# Mutating a nanobody against a nucleoid-associated protein

The target is a nucleoid-associated protein from a Halanaerobiaceae bacterium. The site spans several strands, their neighboring loops and a helix rich in charged residues.

Target sequence: MDMNNMLEQVNFIREKLAALGEELKTVSIEGTDSNNILTAVVSGNGIVRNYFFNPDQIGSINKENLIQAIVEATNDALKKARKYEIDRKKEIAGNVNIPDMPGLF

Starting nanobody: QVQLVESGGGLVQAGGSLRLSCAASGSISRTGSMGWYRQAPGKQRELVATIDFDGSAKYADSVKGRFTISRDNAKNTVYLQMNSLKPEDTAVYYCRHSQATPDGRVYYWGQGTQVTVSS

In silico complex, binder last:
Amino acid sequence: MDMNNMLEQVNFIREKLAALGEELKTVSIEGTDSNNILTAVVSGNGIVRNYFFNPDQIGSINKENLIQAIVEATNDALKKARKYEIDRKKEIAGNVNIPDMPGLF
Amino acid sequence: QVQLVESGGGLVQAGGSLRLSCAASGSISRTGSMGWYRQAPGKQRELVATIDFDGSAKYADSVKGRFTISRDNAKNTVYLQMNSLKPEDTAVYYCRHSQATPDGRVYYWGQGTQVTVSS
Repeated sequence: MDMNNMLEQVNFIREKLAALGEELKTVSIEGTDSNNILTAVVSGNGIVRNYFFNPDQIGSINKENLIQAIVEATNDALKKARKYEIDRKKEIAGNVNIPDMPGLF
Repeated sequence: QVQLVESGGGLVQAGGSLRLSCAASGSISRTGSMGWYRQAPGKQRELVATIDFDGSAKYADSVKGRFTISRDNAKNTVYLQMNSLKPEDTAVYYCRHSQATPDGRVYYWGQGTQVTVSS
């Protein structure tokens, strides 16, 4: 194994992961509840930013279904944020052939 | 700026099938949502189906099991396969792209394509 080539690959992935960390702070990810009552907006690093009622679901809303919609939409958005990060990390690792190194990803 | 162009609408007999396409161009958000909405004469526009960037889809109860939404990210295109069509499915079908921003949301709509289901 060429050690210089491996070190270059590790440094490249470190730089891309740092850039991903900054990207996650600015990307916006949506989640919705199963009844499409509202949309949660979170950042790629999991910060809740906003909620919007879906304009096509303005029918009967009560305290109970609103609370449930908040929980569902928030969790959906957070799940998608985790998937976005995982997919981006796979893209970064897919550009570099690195041996299995726990903690790098 | 995002532009959306629908195609695939037309006249079909009840029980038949159609496939709608929506080609998106411009500054498409990698994390944006795509969807199909429809509006019948005299009715409010209603959600038909949505698909998020992760491939997860949601459907209105009235089309569940008959319609399938899918997306081809390489072509920036979303599809709606409509099977077992009923006269009640007659409407103008609109494609929508939704992009979340830190301070809000932006919606982009297509011009719509007519679907007519004869009895």

Every structure and binding outcome here is computed rather than measured. Each candidate mutates the template, meaning the best design so far. Numbering is sequential along each chain, and residues belong to the nanobody unless marked as the target's.

## D54Q and S56D

Problem: In CDR2, D54 rests against target K80 and K83, while S56 grazes that same K80. Gain, loss or no change from D54Q with S56D?

Solution: No predicted change, so the template stays. Q54 keeps both contacts and hydrogen-bonds to the backbone of target K80, though D52 loses its packing there. Position 54 seems not to need its charge, at least with an aspartate nearby.

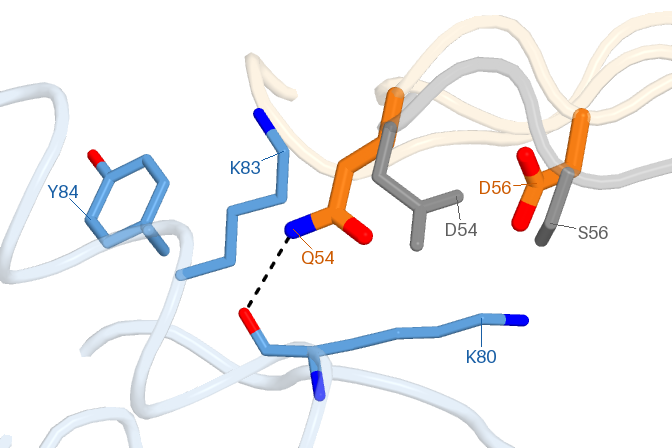
D54Q and S56D near target K80, K83 and Y84, with old side chains gray, new ones orange and target residues blue. Here and below, any dashes link polar atoms that lie close in one sampled model; the text goes by what most predictions agree on, which may be fewer bonds.

## D103H

Problem: D103 in CDR3 only brushes target N50. Does D103H make a better or a worse binder?

Solution: Neither; predicted binding stays comparable, and the mutation is dropped. Histidine remains just as peripheral, although P102 gains a backbone hydrogen bond to target N50.

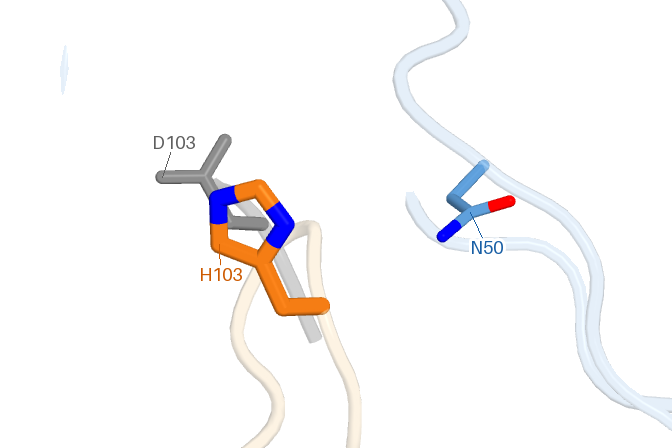
D103H beside target N50.

## D52Y and F53K

Problem: D52 forms a salt bridge with target K80, and F53 nestles against target I29, K80 and Y84. What do D52Y and F53K do to the interaction?

Solution: They loosen it severely in the prediction, leaving no reliable pose. Removing an acid and placing a lysine beside target K80 plausibly spoils both charge pairing and hydrophobic packing.

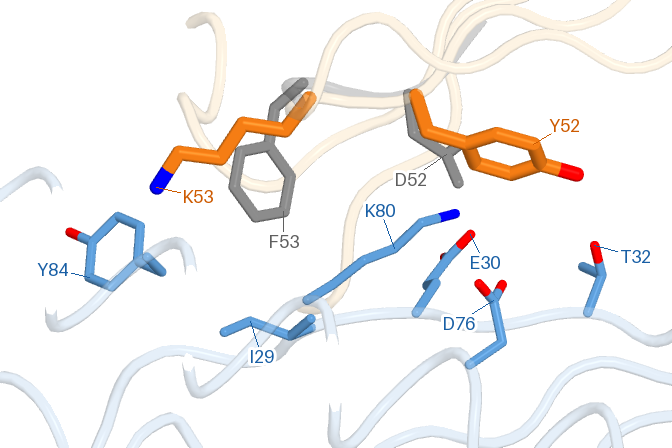
D52Y and F53K laid onto the template's pose, near target I29, D76, K80 and Y84.

## R30N and S98P

Problem: R30 in CDR1 leans on target Y84 and pairs with target E91, while S98 in CDR3 skims target E30. If we swap in R30N and S98P, does the nanobody hold on any differently?

Solution: Yes, its predicted hold weakens, and its placement becomes uncertain. The cause could be the missing salt bridge, proline's constraint on the backbone, or both.

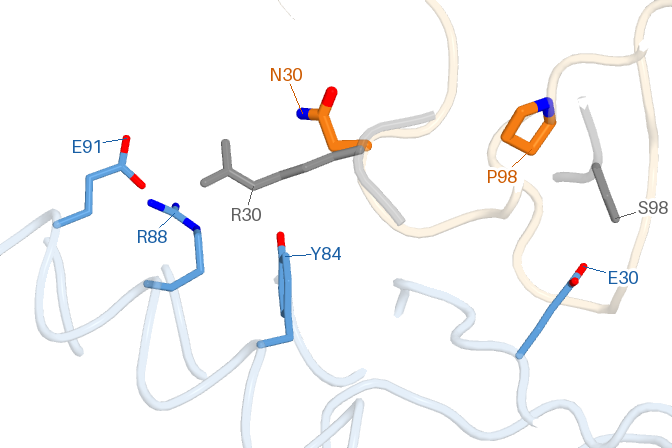
R30N and S98P with target E30, Y84, R88 and E91.

## S56T

Problem: S56 makes only glancing contact with target K80. Is binding diminished by S56T?

Solution: No, predicted binding is about the same, and the template keeps serine. Threonine touches the lysine just as lightly, so its extra methyl group probably has little to do.

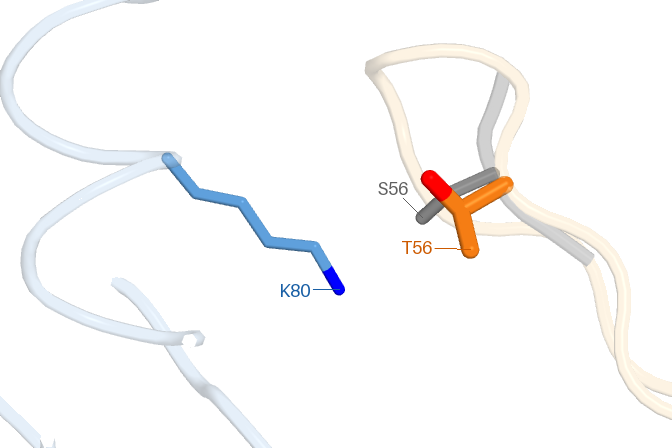
S56T beside target K80.

## F53V and A100K

Problem: F53 contacts target I29, K80 and Y84. A100 in CDR3 sits against target E30 and V41, its backbone hydrogen-bonded to that glutamate. Gain, loss or no change from F53V with A100K?

Solution: A large predicted loss, with no dependable pose. Valine may be too small to replace the ring, or lysine too long for alanine's space.

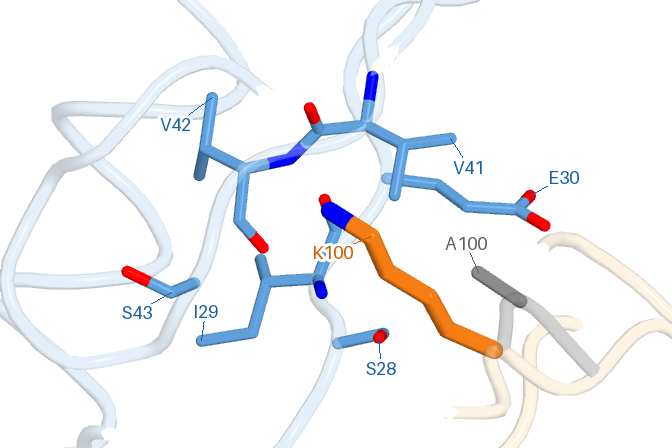
A100K laid onto the template's pose, near target S28, E30 and V41.

## G104F

Problem: G104 in CDR3 lies at the fringe of target F52. Would you expect a better or a worse binder from G104F?

Solution: A better binder by prediction, and this becomes the template. The contacts do not explain why: F104 still hardly reaches target F52, and the backbone hydrogen bond gained between P102 and target N50 also appears in neutral candidates.

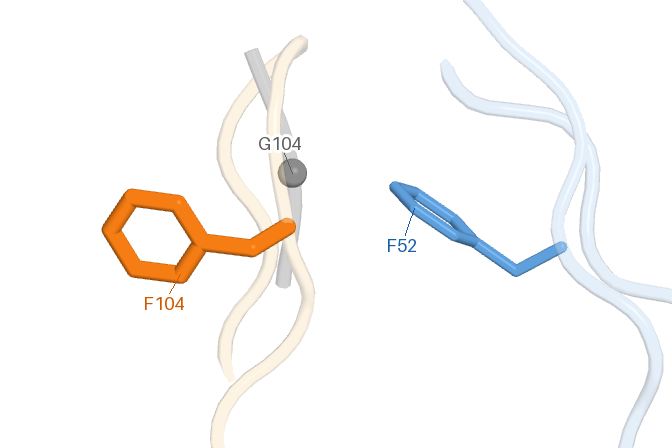
G104F beside target F52.

## S33K

Problem: S33 in CDR1 has no consistent contact with the target. What does S33K do to the interaction?

Solution: Nothing notable; the modelled interaction holds, and the template is unchanged. K33 ends up near the like charge of target K80, apparently at little net cost.

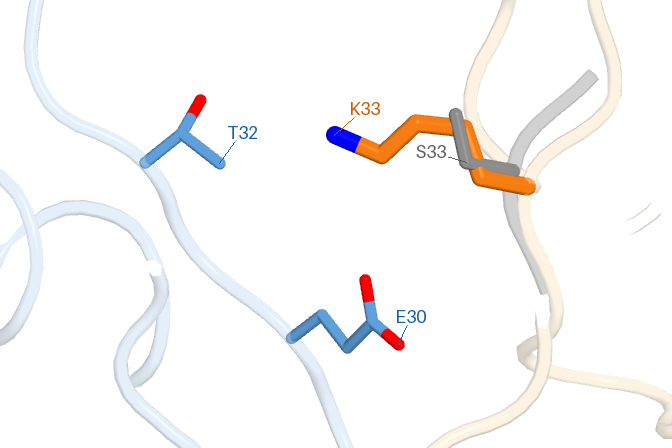
S33K with target E30 and T32.

## T101G and R105Y

Problem: In CDR3, T101 grazes target S28, V41 and F52. R105 hydrogen-bonds to target T39 and N54 and lies against target F52. With T101G and R105Y swapped in, does the nanobody hold on differently?

Solution: Yes, it is predicted to hold on better, and both mutations join the template. Y105 packs against target E30, T39 and F52 and hydrogen-bonds to the first two, while S98 also bonds to target E30. A ring tipped with a hydroxyl seems suited to this part aromatic, part polar patch, though glycine's flexibility may contribute.

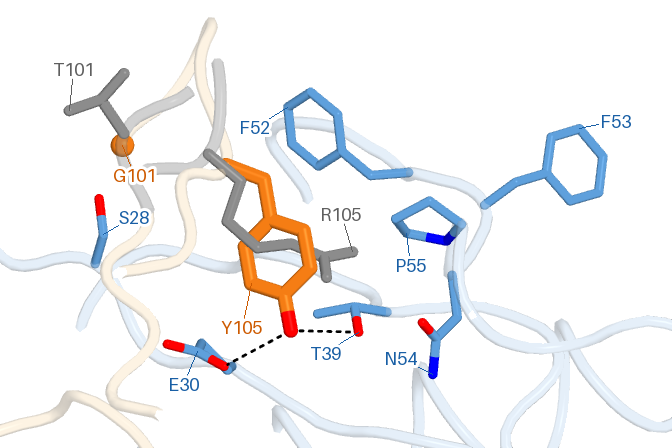
R105Y and T101G with target S28, E30, T39, F52 and N54.

## G32S, S56G and G101E

Problem: G32 in CDR1 brushes target E30, S56 now hydrogen-bonds to target K80, and G101 skims target S28, V41 and F52. Is binding diminished by G32S, S56G and G101E?

Solution: Yes, predicted binding is greatly diminished. Positions 32 and 56 lose steady contact, and E101 only grazes target S28. The lost hydrogen bond may matter, as may bringing a charge toward hydrophobic target V41 and F52.

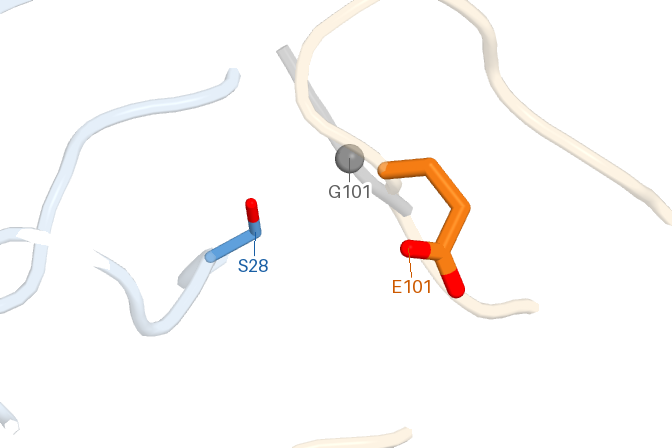
G101E beside target S28.

## S33K and Y107L

Problem: S33 now lightly touches target E30, while Y107 in CDR3 hydrogen-bonds to target N54 and rests on target P55. Gain, loss or no change from S33K with Y107L?

Solution: No predicted change, so the template stands. Leucine keeps the proline contact without the hydrogen bond, and K33 again sits near target K80. R96 gains a salt bridge to target D56, perhaps offsetting the lost bond.

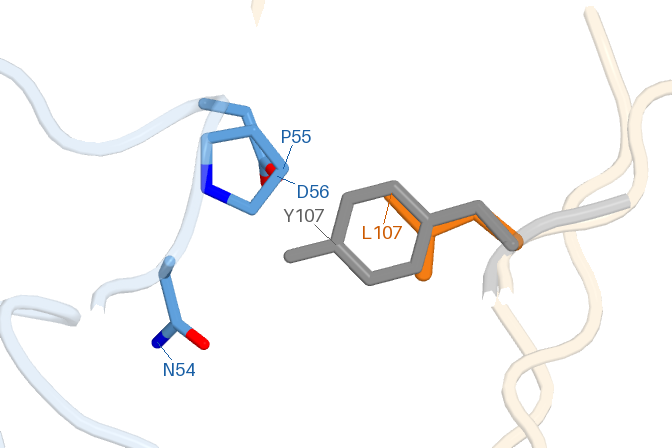
Y107L with target N54, P55 and D56.

## F53P

Problem: F53 spans target I29 on a strand and target K80 and Y84 on the helix. Does F53P give a better or a worse binder?

Solution: A far worse binder, as computed. Proline makes no steady contact, the pose shifts, and R30, Y37 and D54 lose packing too. This suggests that the ring anchors the interface, although proline may also distort CDR2.

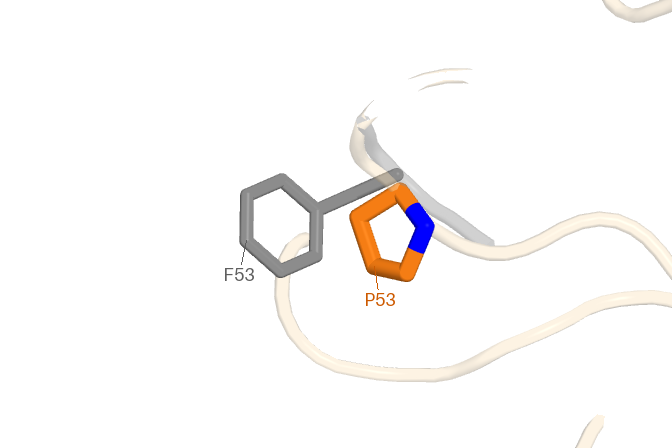
F53P, with the old binder laid onto the new pose.

## S33K, S98N and Y107L

Problem: S33 grazes target E30, S98 hydrogen-bonds to it, and Y107 contacts target N54 and P55. What do S33K, S98N and Y107L do to the interaction?

Solution: They tighten the predicted interaction, and all three enter the template. K33 now packs against target E30 and makes a backbone hydrogen bond to it, while K58 gains a bond to target N36. Since S33K with Y107L is neutral, S98N makes the difference in this setting. N98 itself hardly touches target E30, so it may act indirectly by making room for K33.

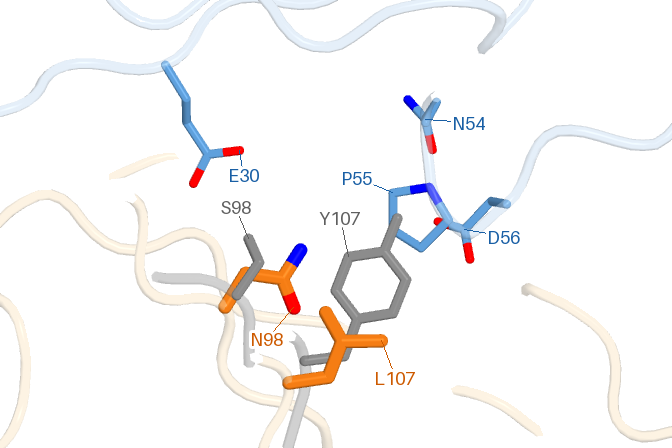
Y107L and S98N with target E30, N54, P55 and D56.

## G101N and Y105F

Problem: G101 skims target S28, V41 and F52. Y105 hydrogen-bonds to target E30 and also lies against target T39, F52 and P55. If we swap in G101N and Y105F, does the hold change?

Solution: Yes, the predicted hold weakens sharply. F105 loses target E30 but keeps its other packing, and N101 remains a light contact. The missing hydroxyl is a likely cause, but replacing glycine could also strain the loop.

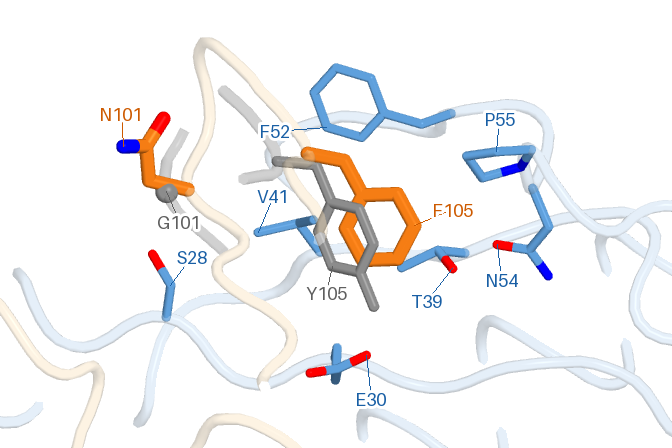
Y105F and G101N with target E30, T39, V41, F52 and P55.

## P102M and D103M

Problem: The backbone of P102 hydrogen-bonds to target N50, and D103 brushes target N50 and F52. Is binding diminished by P102M with D103M?

Solution: Yes, steeply in the prediction, and no trustworthy pose emerges. Position 103 accepts histidine in an earlier candidate, so suspicion falls on losing proline's rigidity, though neither methionine is tested alone.

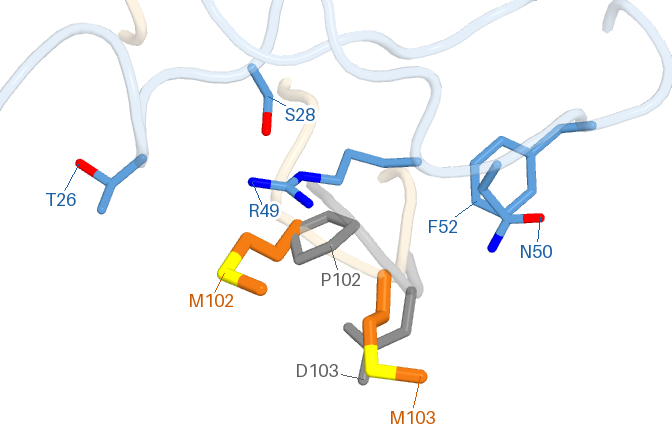
P102M and D103M laid onto the template's pose, near target R49, N50 and F52.

## G101P, F104T and Y105G

Problem: G101 and F104 both graze target F52, while Y105 covers target E30, T39, F52 and P55. Gain, loss or no change from G101P, F104T and Y105G?

Solution: A large predicted loss, without a settled pose. Removing tyrosine's broad contact probably costs the most, but the other mutations could also reshape CDR3.

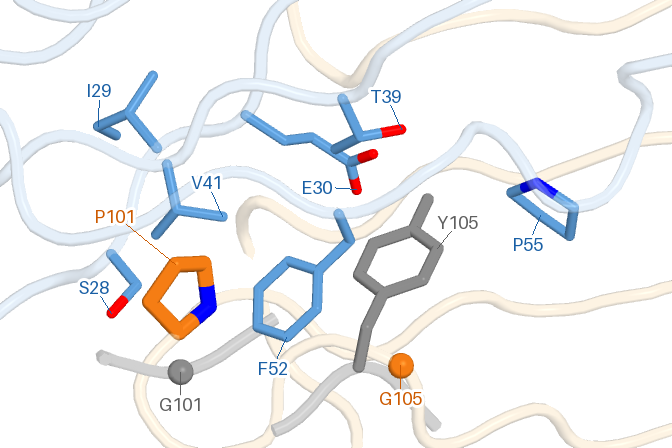
Y105G and G101P laid onto the template's pose, near target E30, T39, V41, F52 and P55.

## R96F and P102L

Problem: R96 forms a salt bridge with target D56, and the P102 backbone bonds to target N50. Do R96F and P102L make a better or a worse binder?

Solution: A much worse predicted binder, which cannot be placed reliably. Phenylalanine cannot pair with the acid, and leucine may loosen the loop; either could be responsible.

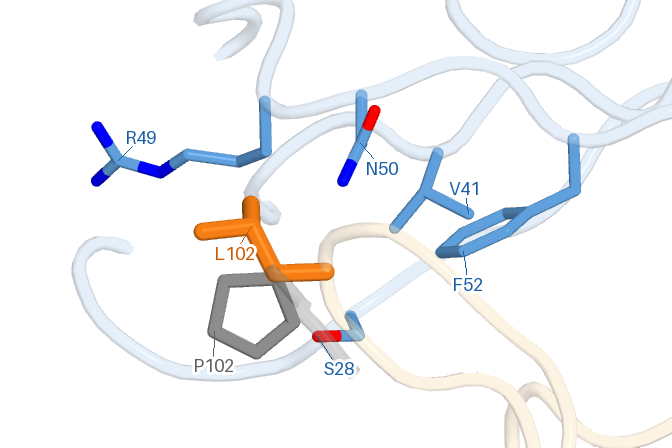
P102L laid onto the template's pose, near target V41, R49, N50 and F52.

## The final design and what the target wants

The best design carries S33K, S98N, T101G, G104F, R105Y and Y107L. It is predicted to bind far better than the starting nanobody, with a confidently modelled interface.

Final sequence: QVQLVESGGGLVQAGGSLRLSCAASGSISRTGKMGWYRQAPGKQRELVATIDFDGSAKYADSVKGRFTISRDNAKNTVYLQMNSLKPEDTAVYYCRHNQAGPDFYVLYWGQGTQVTVSS

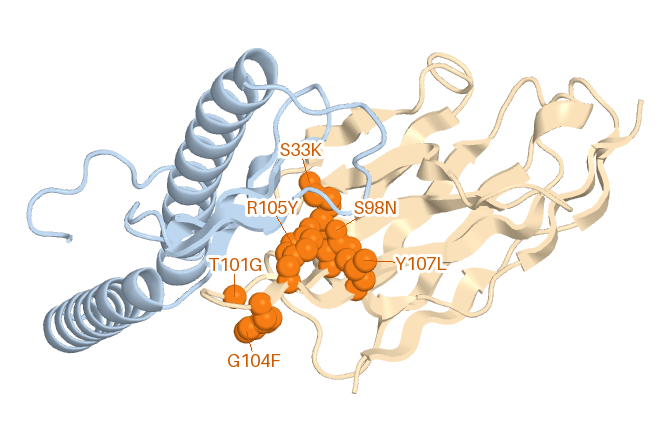
The final complex, with the target pale blue, the binder pale orange and side chains that differ from the start as orange spheres.

Along the helix, the predictions favor an aromatic ring at position 53 against target I29, K80 and Y84. Complementary charges flank it, with D52 facing target K80 and R30 facing target E91.

Across the strands, they favor tyrosine at 105, bonding to target E30 while covering target T39, F52 and P55. K33 also engages that glutamate when accompanied by N98. CDR3 fares best with small residues at 100 and 101, proline at 102 and, for unexplained reasons, phenylalanine at 104. At the target's loops, R96 and framework Y37 meet target D56, K58 bonds to target N36, and leucine at 107 suffices for target P55.

Positions 54, 56 and 103 tolerate some polar substitutions. The predictions argue against replacing the ring at 53, stripping the hydroxyl from 105, enlarging 100 or 101, removing P102, or giving up the salt bridges. Apart from F53P, those warnings come from combined mutations, so each position's share remains an inference.